Biochemist: The target is a CHRD domain-containing protein from Pseudomonadota, possibly one domain of it: MQSRAVSHLMTRLVLVGGALFFSITAHAGEADVVAATATKTGENTYRFDVTVAHDDTGWDHYANVWQVIGPDGAIIGERILAHPHVNEQPFTRSLSGVSIPTDITGVTLRAGDLVHEFGGAELYLELPSEVGQTVTVSD

The starting binder is an 82-residue minibinder: MDELIKRILRESREKAYEIADQYPEEEEALNAIEEAFLELLREYGFDISIPIGGEAYRRLLEAMKNFIPLLQEVRRYIRARQ

Folding the sequences together gives this model.
């Protein structure tokens, strides 16, 4: 039964025996950013709380990073996720003191694994303009 | 490996085993151990928000890269203690 034809995984055919492998595995999908909060903590500094969803299965397959991406694609901040969260899904981790120049008004949050690209859902967030303000996006 | 990073990892390891003994559930223990490690990094002057690309960021990555095997070591301890 699989699946989520378009969405997920599929194990259609397993040909066992010998050397033939189709990678027909139920594999964790890409890591998705499903919510993000930015709080302006200083003139050029922010705290981010980013919520990631990923079918973590263990130390071989888990969401291992999320990033704050500027409008030119530059990586402004990076939060390393050091271990699997098989049961805590979705989960939120923070990065404080992120320095962002005042001419940048919005960023993109993305999540990934150590050896794969950032192919899951990303969220765009307009940065709060006043110290103490918080902006939250979700989906 | 940088001598400061070695000290941080040694202290983190000692703390990690203390924490592991306080938590019956593996995932909760690993979460608490990671939080303690991040606090220790901060106490030694590593802010995980260090701008990407510099020497300080490279040292932070070295610390994180070596912390992951430490977590796996403690995970094995947790699993063995039943």
């Amino acid at each position: 039964m699989q699946s989520r034809a378009v969405s997920h995984l599929m194990t259609r055919l397993v040909l066992v025996g010998g050397a033939l492998f189709f990678s027909i595995t139920a594999h964790a999908g890409e890591a998705d950013v499903v919510a993000a909060t930015a709080t302006k903590t200083g003139e050029n500094t922010y705290r981010f709380d980013v919520t990631v969803a990923h079918d973590d299965t263990g130390w071989d397959h888990y969401a291992n990073v999320w990033q704050v991406i500027g409008p030119d694609g530059a990586i402004i901040g990076e939060r390393i996720l050091a271990h699997p969260h098989v049961n805590e899904q979705p989960f939120t981790r923070s990065l404080s003191g992120v320095s962002i120049p005042t001419d940048i008004t919005g960023v993109t949050l993305r999540a990934g694994d150590l050896v794969h690209e950032f192919g899951g859902a990303e969220l765009y967030l307009e940065l709060p303009s006043e110290v103490g303000q918080t902006v939250t996006v979700s989906d | 490996m940088d001598e400061l990073i070695k000290r941080i990892l040694r202290e983190s390891r000692e703390k990690a085993y203390e924490i592991a003994d306080q938590y019956p559930e593996e995932e909760e223990a690993l979460n608490a151990i990671e939080e303690a490690f991040l606090e220790l990094l901060r106490e030694y002057g590593f802010d995980i928000s260090i701008p990407i690309g510099g020497e300080a960021y490279r040292r932070l990555l070295e610390a994180m890269k070596n912390f992951i095997p430490l977590l796996q070591e403690v995970r094995r301890y947790i699993r063995a203690r039943q």

Where do they meet?

Structural biologist: The binder's second and third helices and the loop between them cover target strand residues, including Glu78, Arg79, Ile80 and Leu95, and target loops carrying Trp59 and Ala82 through Glu88. Every structure and effect here is a prediction, with no binding measurements behind it.

Biochemist: What happens when binder Glu27, in helix 2, changes to Gln?

Structural biologist: Glu27 lies against target His85 and Asn87 and hydrogen bonds to the target backbone at Val86, Asn87 and Glu88. With Gln, predicted affinity falls. The amide bonds to target His83 and touches His85 and Glu88, but the backbone bonds disappear. A carboxylate probably suits that loop better because both oxygens can accept bonds from backbone NH groups.

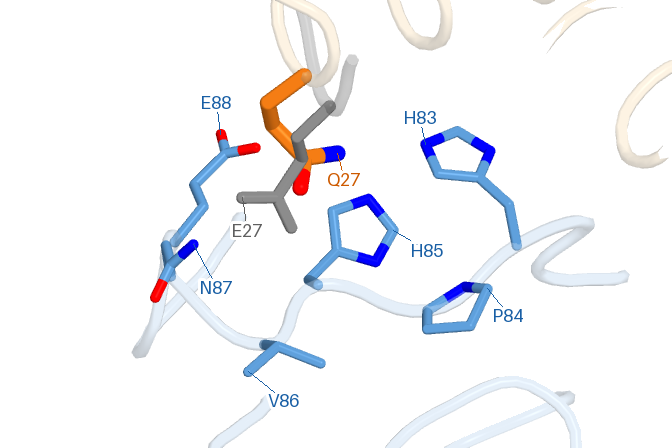
Binder Glu27 to Gln beside target His83 through Glu88, with the old side chain gray, the new one orange and target residues blue. Here and below, any dashes link polar atoms that lie close in one sampled model; the text counts only contacts that most of the models share.

Biochemist: And binder Gln72 to Trp, in helix 3?

Structural biologist: Gln72 rests against target Trp59. The substitution is predicted to be severely damaging, and the binder can no longer be placed reliably. There may be no room for a second indole.

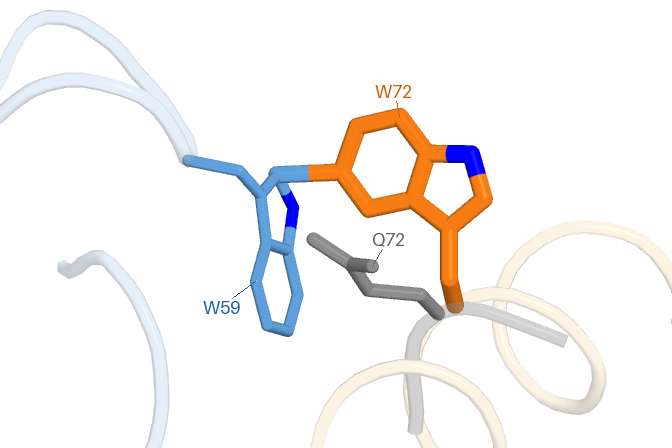
Binder Gln72 to Trp beside target Trp59.

Biochemist: How about Tyr57 to Arg, in the same helix?

Structural biologist: Tyr57 hydrogen bonds to target Glu78. The Arg design is a poorer predicted binder, with an uncertain position. Arg could pair with Glu in principle, but the rigid ring may present its donor more precisely.

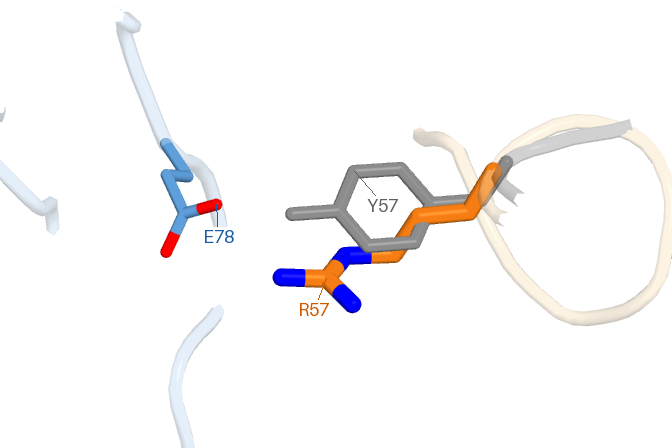
Binder Tyr57 to Arg near target Glu78, overlaid on the earlier design's pose.

Biochemist: What does binder Glu27 to Tyr do?

Structural biologist: It replaces the carboxylate holding the backbone of target Val86 through Glu88. Predicted affinity is lower, and no dependable arrangement emerges. A bulky ring with one hydroxyl probably cannot reproduce those bonds.

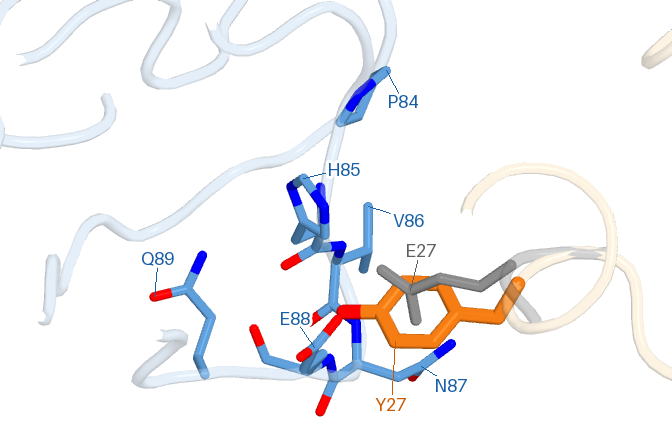
Binder Glu27 to Tyr near target Pro84 through Gln89, overlaid on the earlier design's pose.

Biochemist: And Ile68 to Val, in the binder's helix 3?

Structural biologist: Ile68 sits against target Ala82. This substitution is predicted to be damaging. Val still reaches that alanine, while binder Ser49 loses its bond to the target Gly97 backbone. The smaller side chain may fill the space less well, though the contacts leave the cause unclear.

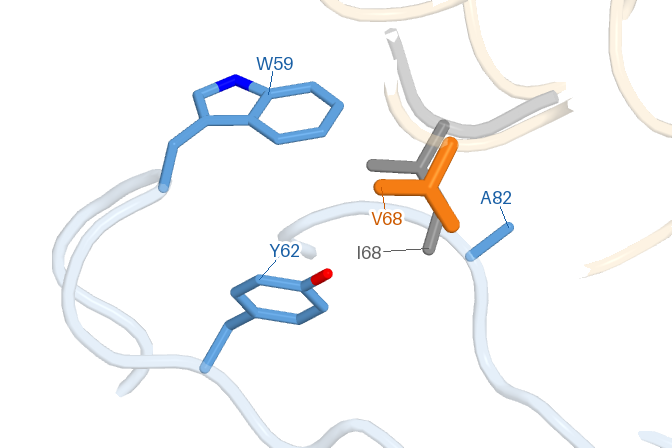
Binder Ile68 to Val with target Trp59, Tyr62 and Ala82.

Biochemist: What about binder Ile48 to Leu together with Leu61 to Lys?

Structural biologist: Ile48, in the loop, leans on target Leu95, while Leu61, in helix 3, grazes target Glu78 and Ile80. Predicted affinity falls, and the binder's placement becomes doubtful. Lys might bring charge into a partly buried spot, but this design cannot separate the two effects.

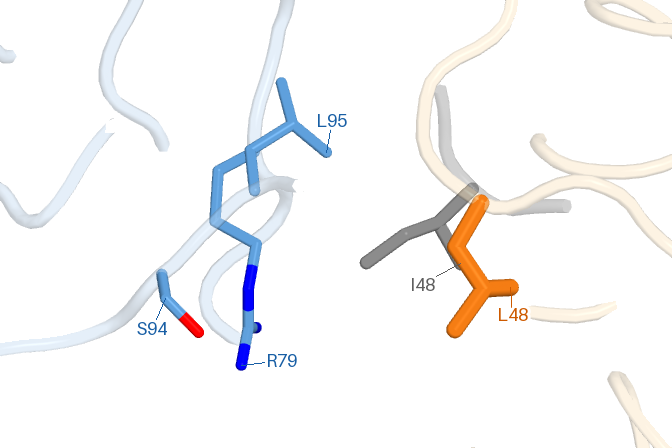
Binder Ile48 to Leu with target Arg79, Ser94 and Leu95.

Biochemist: And binder Ile48 to Thr?

Structural biologist: Here too the original contact is target Leu95. Predicted affinity is far lower, with no trustworthy docking. Thr keeps the branching but is smaller and polar, so the loop probably needs more hydrocarbon here.

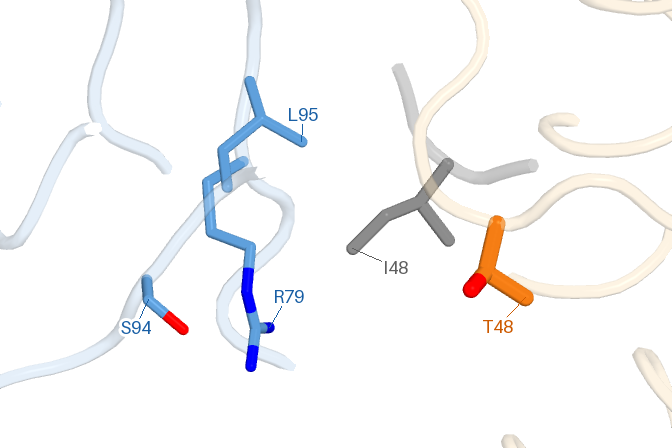
Binder Ile48 to Thr with target Arg79, Ser94 and Leu95.

Biochemist: How does Met64 to Phe fare, in the binder's helix 3?

Structural biologist: Met64 lies on target Ile80. The Phe design is a better predicted binder and becomes the running best. The ring covers target Ile80 and Ala82, plausibly offering a broader, firmer nonpolar surface. Binder Ile52 also reaches target Glu78, although binder Ser49 loses its bond to target Gly97.

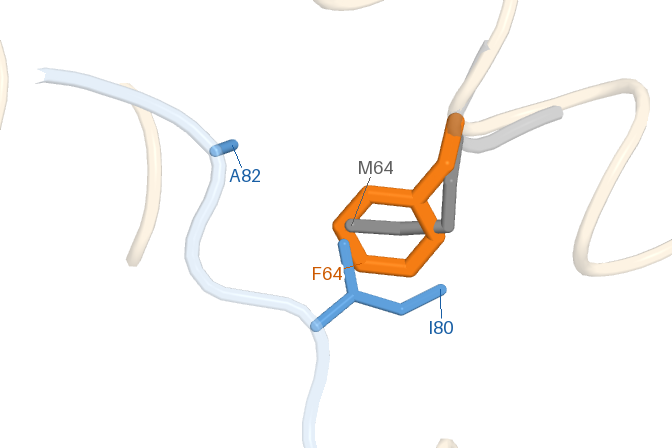
Binder Met64 to Phe with target Ile80 and Ala82.

Biochemist: What about binder Glu27 to Gly with Asn31 to Lys?

Structural biologist: Glu27 holds the target loop's backbone, despite the like charge of target Glu88 nearby. Asn31, one helical turn along, hydrogen bonds to target His83, His85, Glu88 and Arg93. Predicted affinity falls steeply, and the model cannot settle on a complex. Both sets of bonds are probably disrupted, and Gly may loosen the helix, but neither substitution can be singled out.

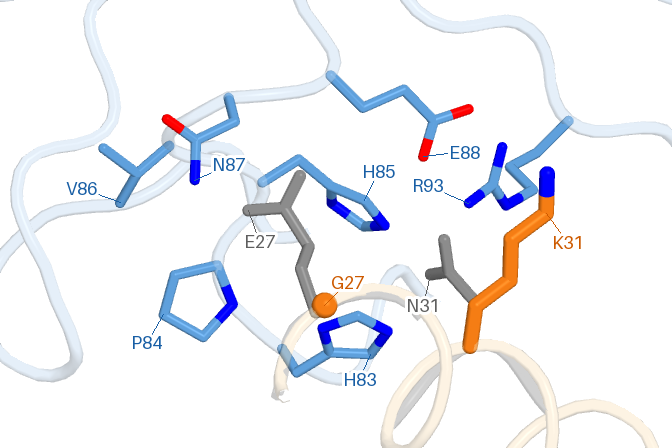
Binder Glu27 to Gly and Asn31 to Lys near target His83 through Glu88 and Arg93, overlaid on the earlier design's pose.

Biochemist: And binder Leu71 to His, in helix 3?

Structural biologist: Leu71 nestles among target Trp59, Ala82 and His83. His is predicted to be very damaging, leaving the binder without a reliable position. A flat, polar ring probably suits this largely nonpolar niche poorly.

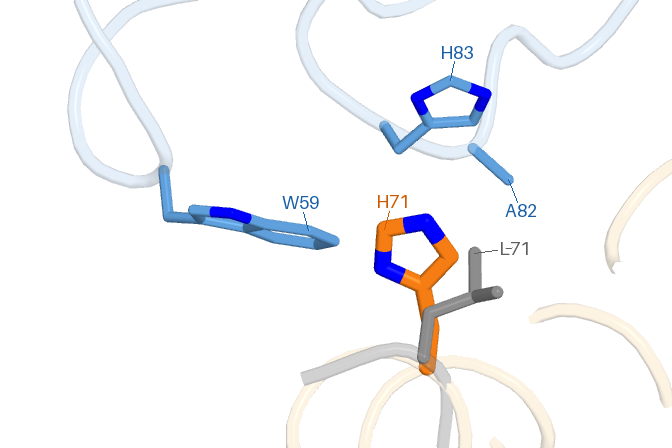
Binder Leu71 to His near target Trp59, Ala82 and His83, overlaid on the earlier design's pose.

Biochemist: What comes of Ser49 to Ala with Ile52 to Val, in the binder's loop?

Structural biologist: Ser49 touches target Leu95 and Gly97 and bonds to the Ser96 backbone. Ile52 contacts target Ile75, Gly77 and Glu78. Predicted affinity rises, and both substitutions join the running best. Ala49 gives up the bond but adds target Val98, while Val52 keeps target Ile75 and Glu78. Elsewhere, binder Glu34 gains a bond to the target Ala82 backbone, binder Phe64 leaves that alanine, and binder Ile48 leaves target Arg79. Smaller nonpolar side chains may seat the loop better, though the credit cannot be divided.

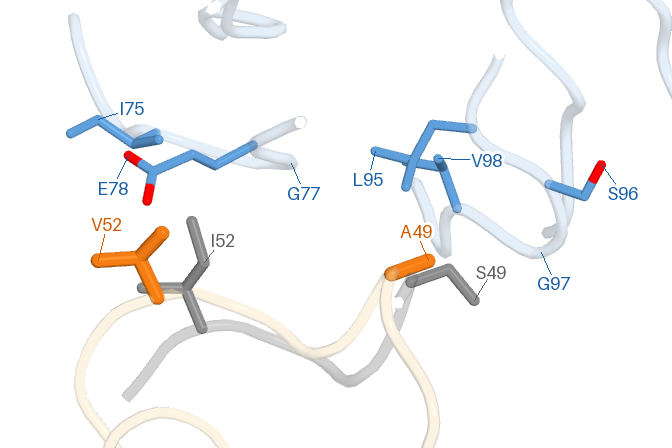
Binder Ser49 to Ala and Ile52 to Val with target Ile75, Gly77, Glu78 and Leu95 through Val98.

Biochemist: How about binder Glu27 to Asn?

Structural biologist: Glu27 still bonds to the backbone of target Val86 through Glu88. With Asn, predicted affinity is lower. It bonds only to target Glu88, so removing the charge repulsion apparently does not repay the lost backbone grip.

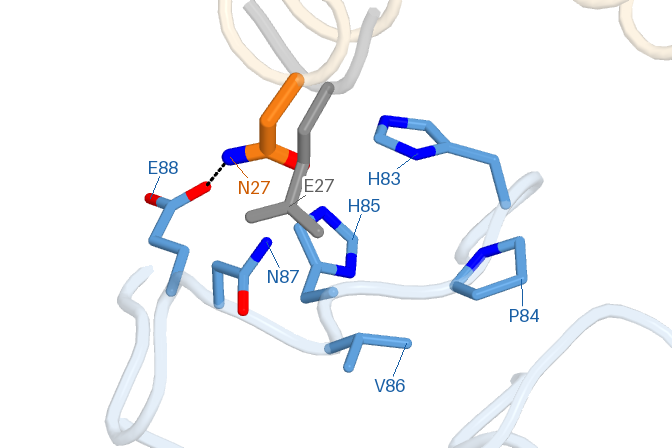
Binder Glu27 to Asn beside target His83 through Glu88.

Biochemist: And Leu38 to Phe, in the binder's helix 2?

Structural biologist: Leu38 only skims target Arg79. The result is a poorer predicted binder, even though Phe makes fuller contact with that arginine. The contacts do not explain the decline.

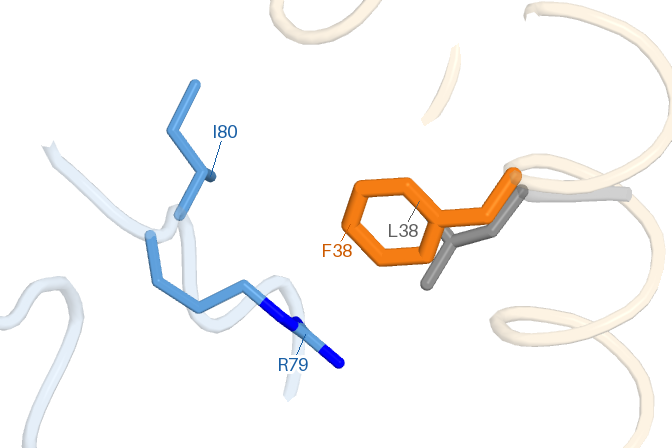
Binder Leu38 to Phe with target Arg79 and Ile80.

Biochemist: What does binder Glu27 to Asp do?

Structural biologist: It keeps the charge that faces the backbone of target Val86 through Glu88, on a shorter side chain. Predicted affinity falls. Asp merely brushes target Asn87, suggesting that reach matters as well as the carboxylate.

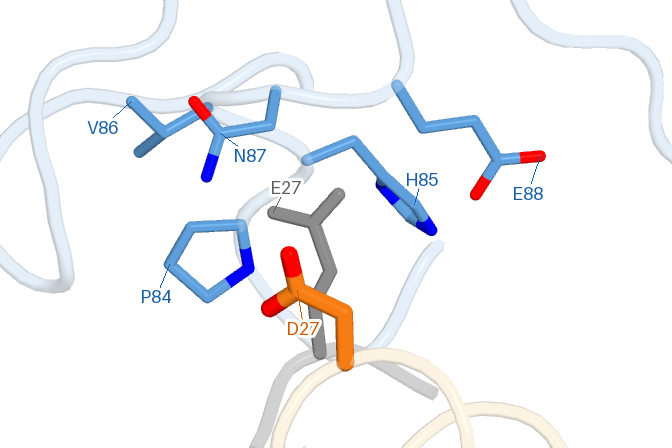
Binder Glu27 to Asp beside target Pro84 through Glu88.

Biochemist: And binder Ile68 to Ser?

Structural biologist: Ile68 still covers target Ala82. Ser is predicted to be damaging. It makes no consistent target contact, although binder Glu34 now lies against that alanine. Together with Val, this suggests the position needs isoleucine's nonpolar bulk.

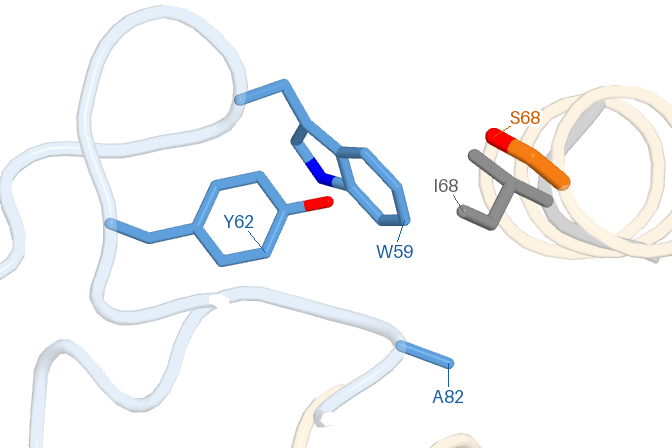
Binder Ile68 to Ser with target Trp59, Tyr62 and Ala82.

Biochemist: What about binder Ile48 to Leu on its own?

Structural biologist: Ile48 rests on target Leu95, now with binder Ala49 beside it. The substitution is predicted to be advantageous and enters the running best. Leu only lightly contacts target Glu78 and Leu95, while binder Glu34 settles against target Ala82, so the benefit may lie in how the loop sits. That casts suspicion on binder Lys61 in the earlier pair, although the surrounding sequence has also changed.

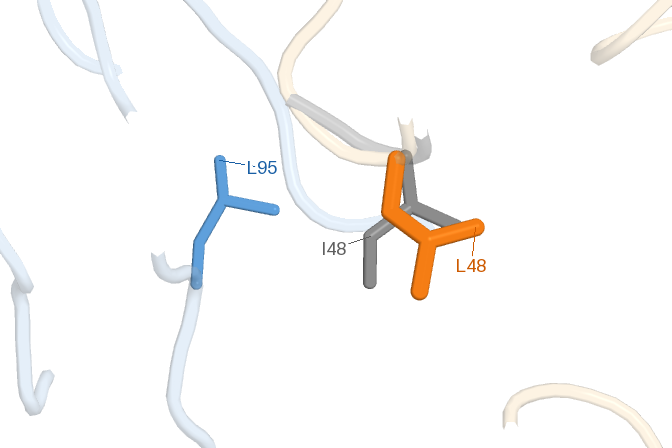
Binder Ile48 to Leu beside target Leu95.

Biochemist: And Pro51 to Asp, in the same loop?

Structural biologist: Pro51 has only a glancing contact with target Ile76. Predicted affinity falls sharply. Asp makes the same faint contact, but binder Val52 comes away from target Glu78. Proline may hold the loop in shape, and a new negative charge may be unwelcome near that glutamate.

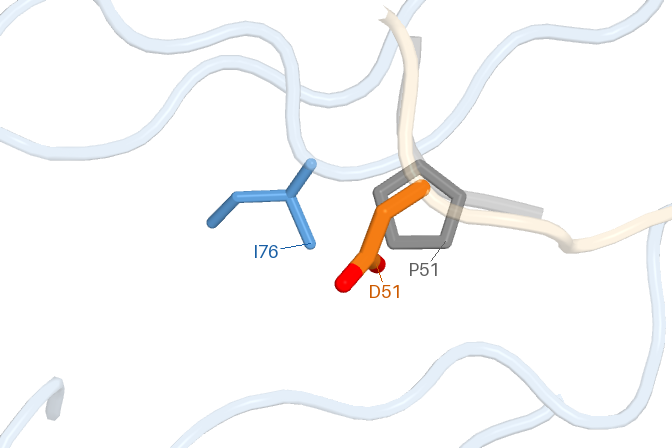
Binder Pro51 to Asp beside target Ile76.

Biochemist: How does binder Arg75 to Ser fare, in helix 3?

Structural biologist: Arg75 lies against target Trp59. Predicted affinity is higher with Ser, which is carried into the running best. It keeps the contact and adds a hydrogen bond to that tryptophan, plausibly with less flexibility to lose on binding.

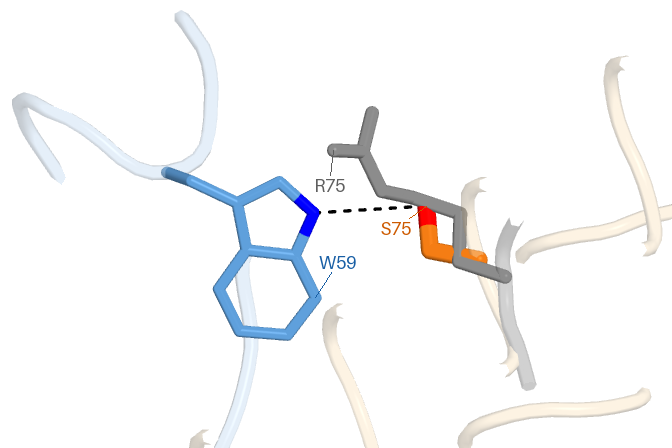
Binder Arg75 to Ser beside target Trp59.

Biochemist: What about binder Glu34 to Leu with Ile68 to Thr?

Structural biologist: Glu34, in helix 2, forms a salt bridge with target Arg79, bonds to the Ala82 backbone and touches Ala82 and His83. Ile68 also meets target Ala82. This design is a much poorer predicted binder, with no convincing placement. Leu cannot make those polar bonds, and Thr offers less nonpolar bulk, so either or both could be responsible.

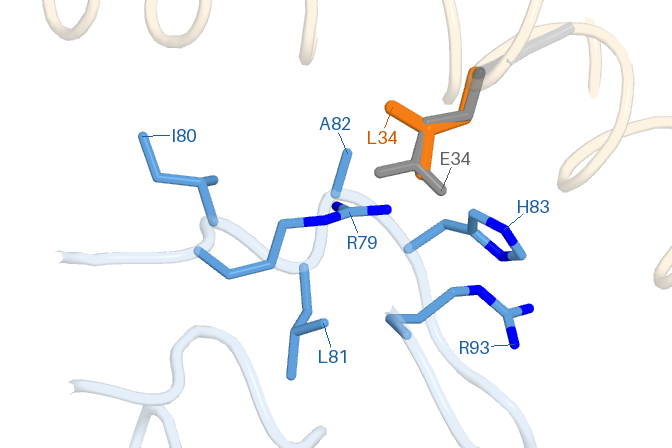
Binder Glu34 to Leu near target Arg79 through His83 and Arg93, overlaid on the earlier design's pose.

Biochemist: Which design is best overall?

Structural biologist: The one combining Ile48 to Leu, Ser49 to Ala, Ile52 to Val, Met64 to Phe and Arg75 to Ser. Its predicted affinity is far higher than the starting binder's, and its interface is modelled with confidence. Its sequence is: MDELIKRILRESREKAYEIADQYPEEEEALNAIEEAFLELLREYGFDLAIPVGGEAYRRLLEAFKNFIPLLQEVSRYIRARQ

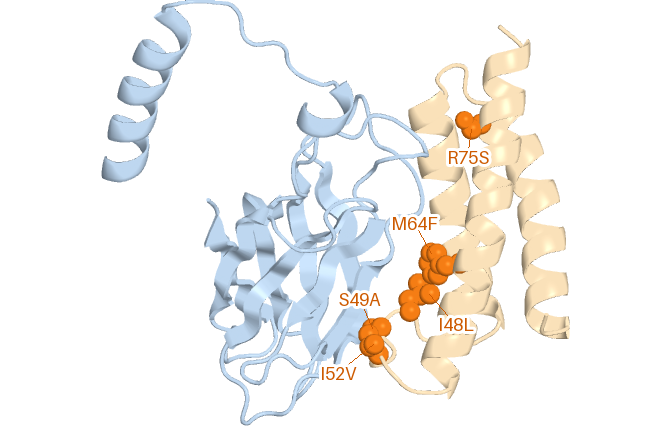
The whole final complex, with the target pale blue, the binder pale orange and side chains that differ from the start as orange spheres.

Biochemist: So what does this target want from a binder?

Structural biologist: On helix 2, the predictions favor precisely placed polar groups. Binder Glu27 has both the length and the carboxylate to hold the backbone of target Val86 through Glu88. Binder Asn31 bonds to target His83, His85, Glu88 and Arg93, and binder Glu34 pairs with target Arg79. Both look worth keeping, although neither is changed alone.

On helix 3, they favor nonpolar bulk, with binder Phe64 on target Ile80, Ile68 on target Ala82, and Leu71 among target Trp59, Ala82 and His83. Binder Tyr57 supplies a hydrogen bond to target Glu78, and the modest polar side chains of binder Gln72 and Ser75 suit target Trp59.

In the binder's loop, they favor Leu48, Pro51 and the small nonpolar pair of Ala49 and Val52, facing target Leu95, Val98 and Ile75.

They argue against shortening or neutralizing binder Glu27, shrinking binder Ile68, putting polar residues at binder positions 48, 51 or 71, and adding large rings at binder positions 27, 38 or 72.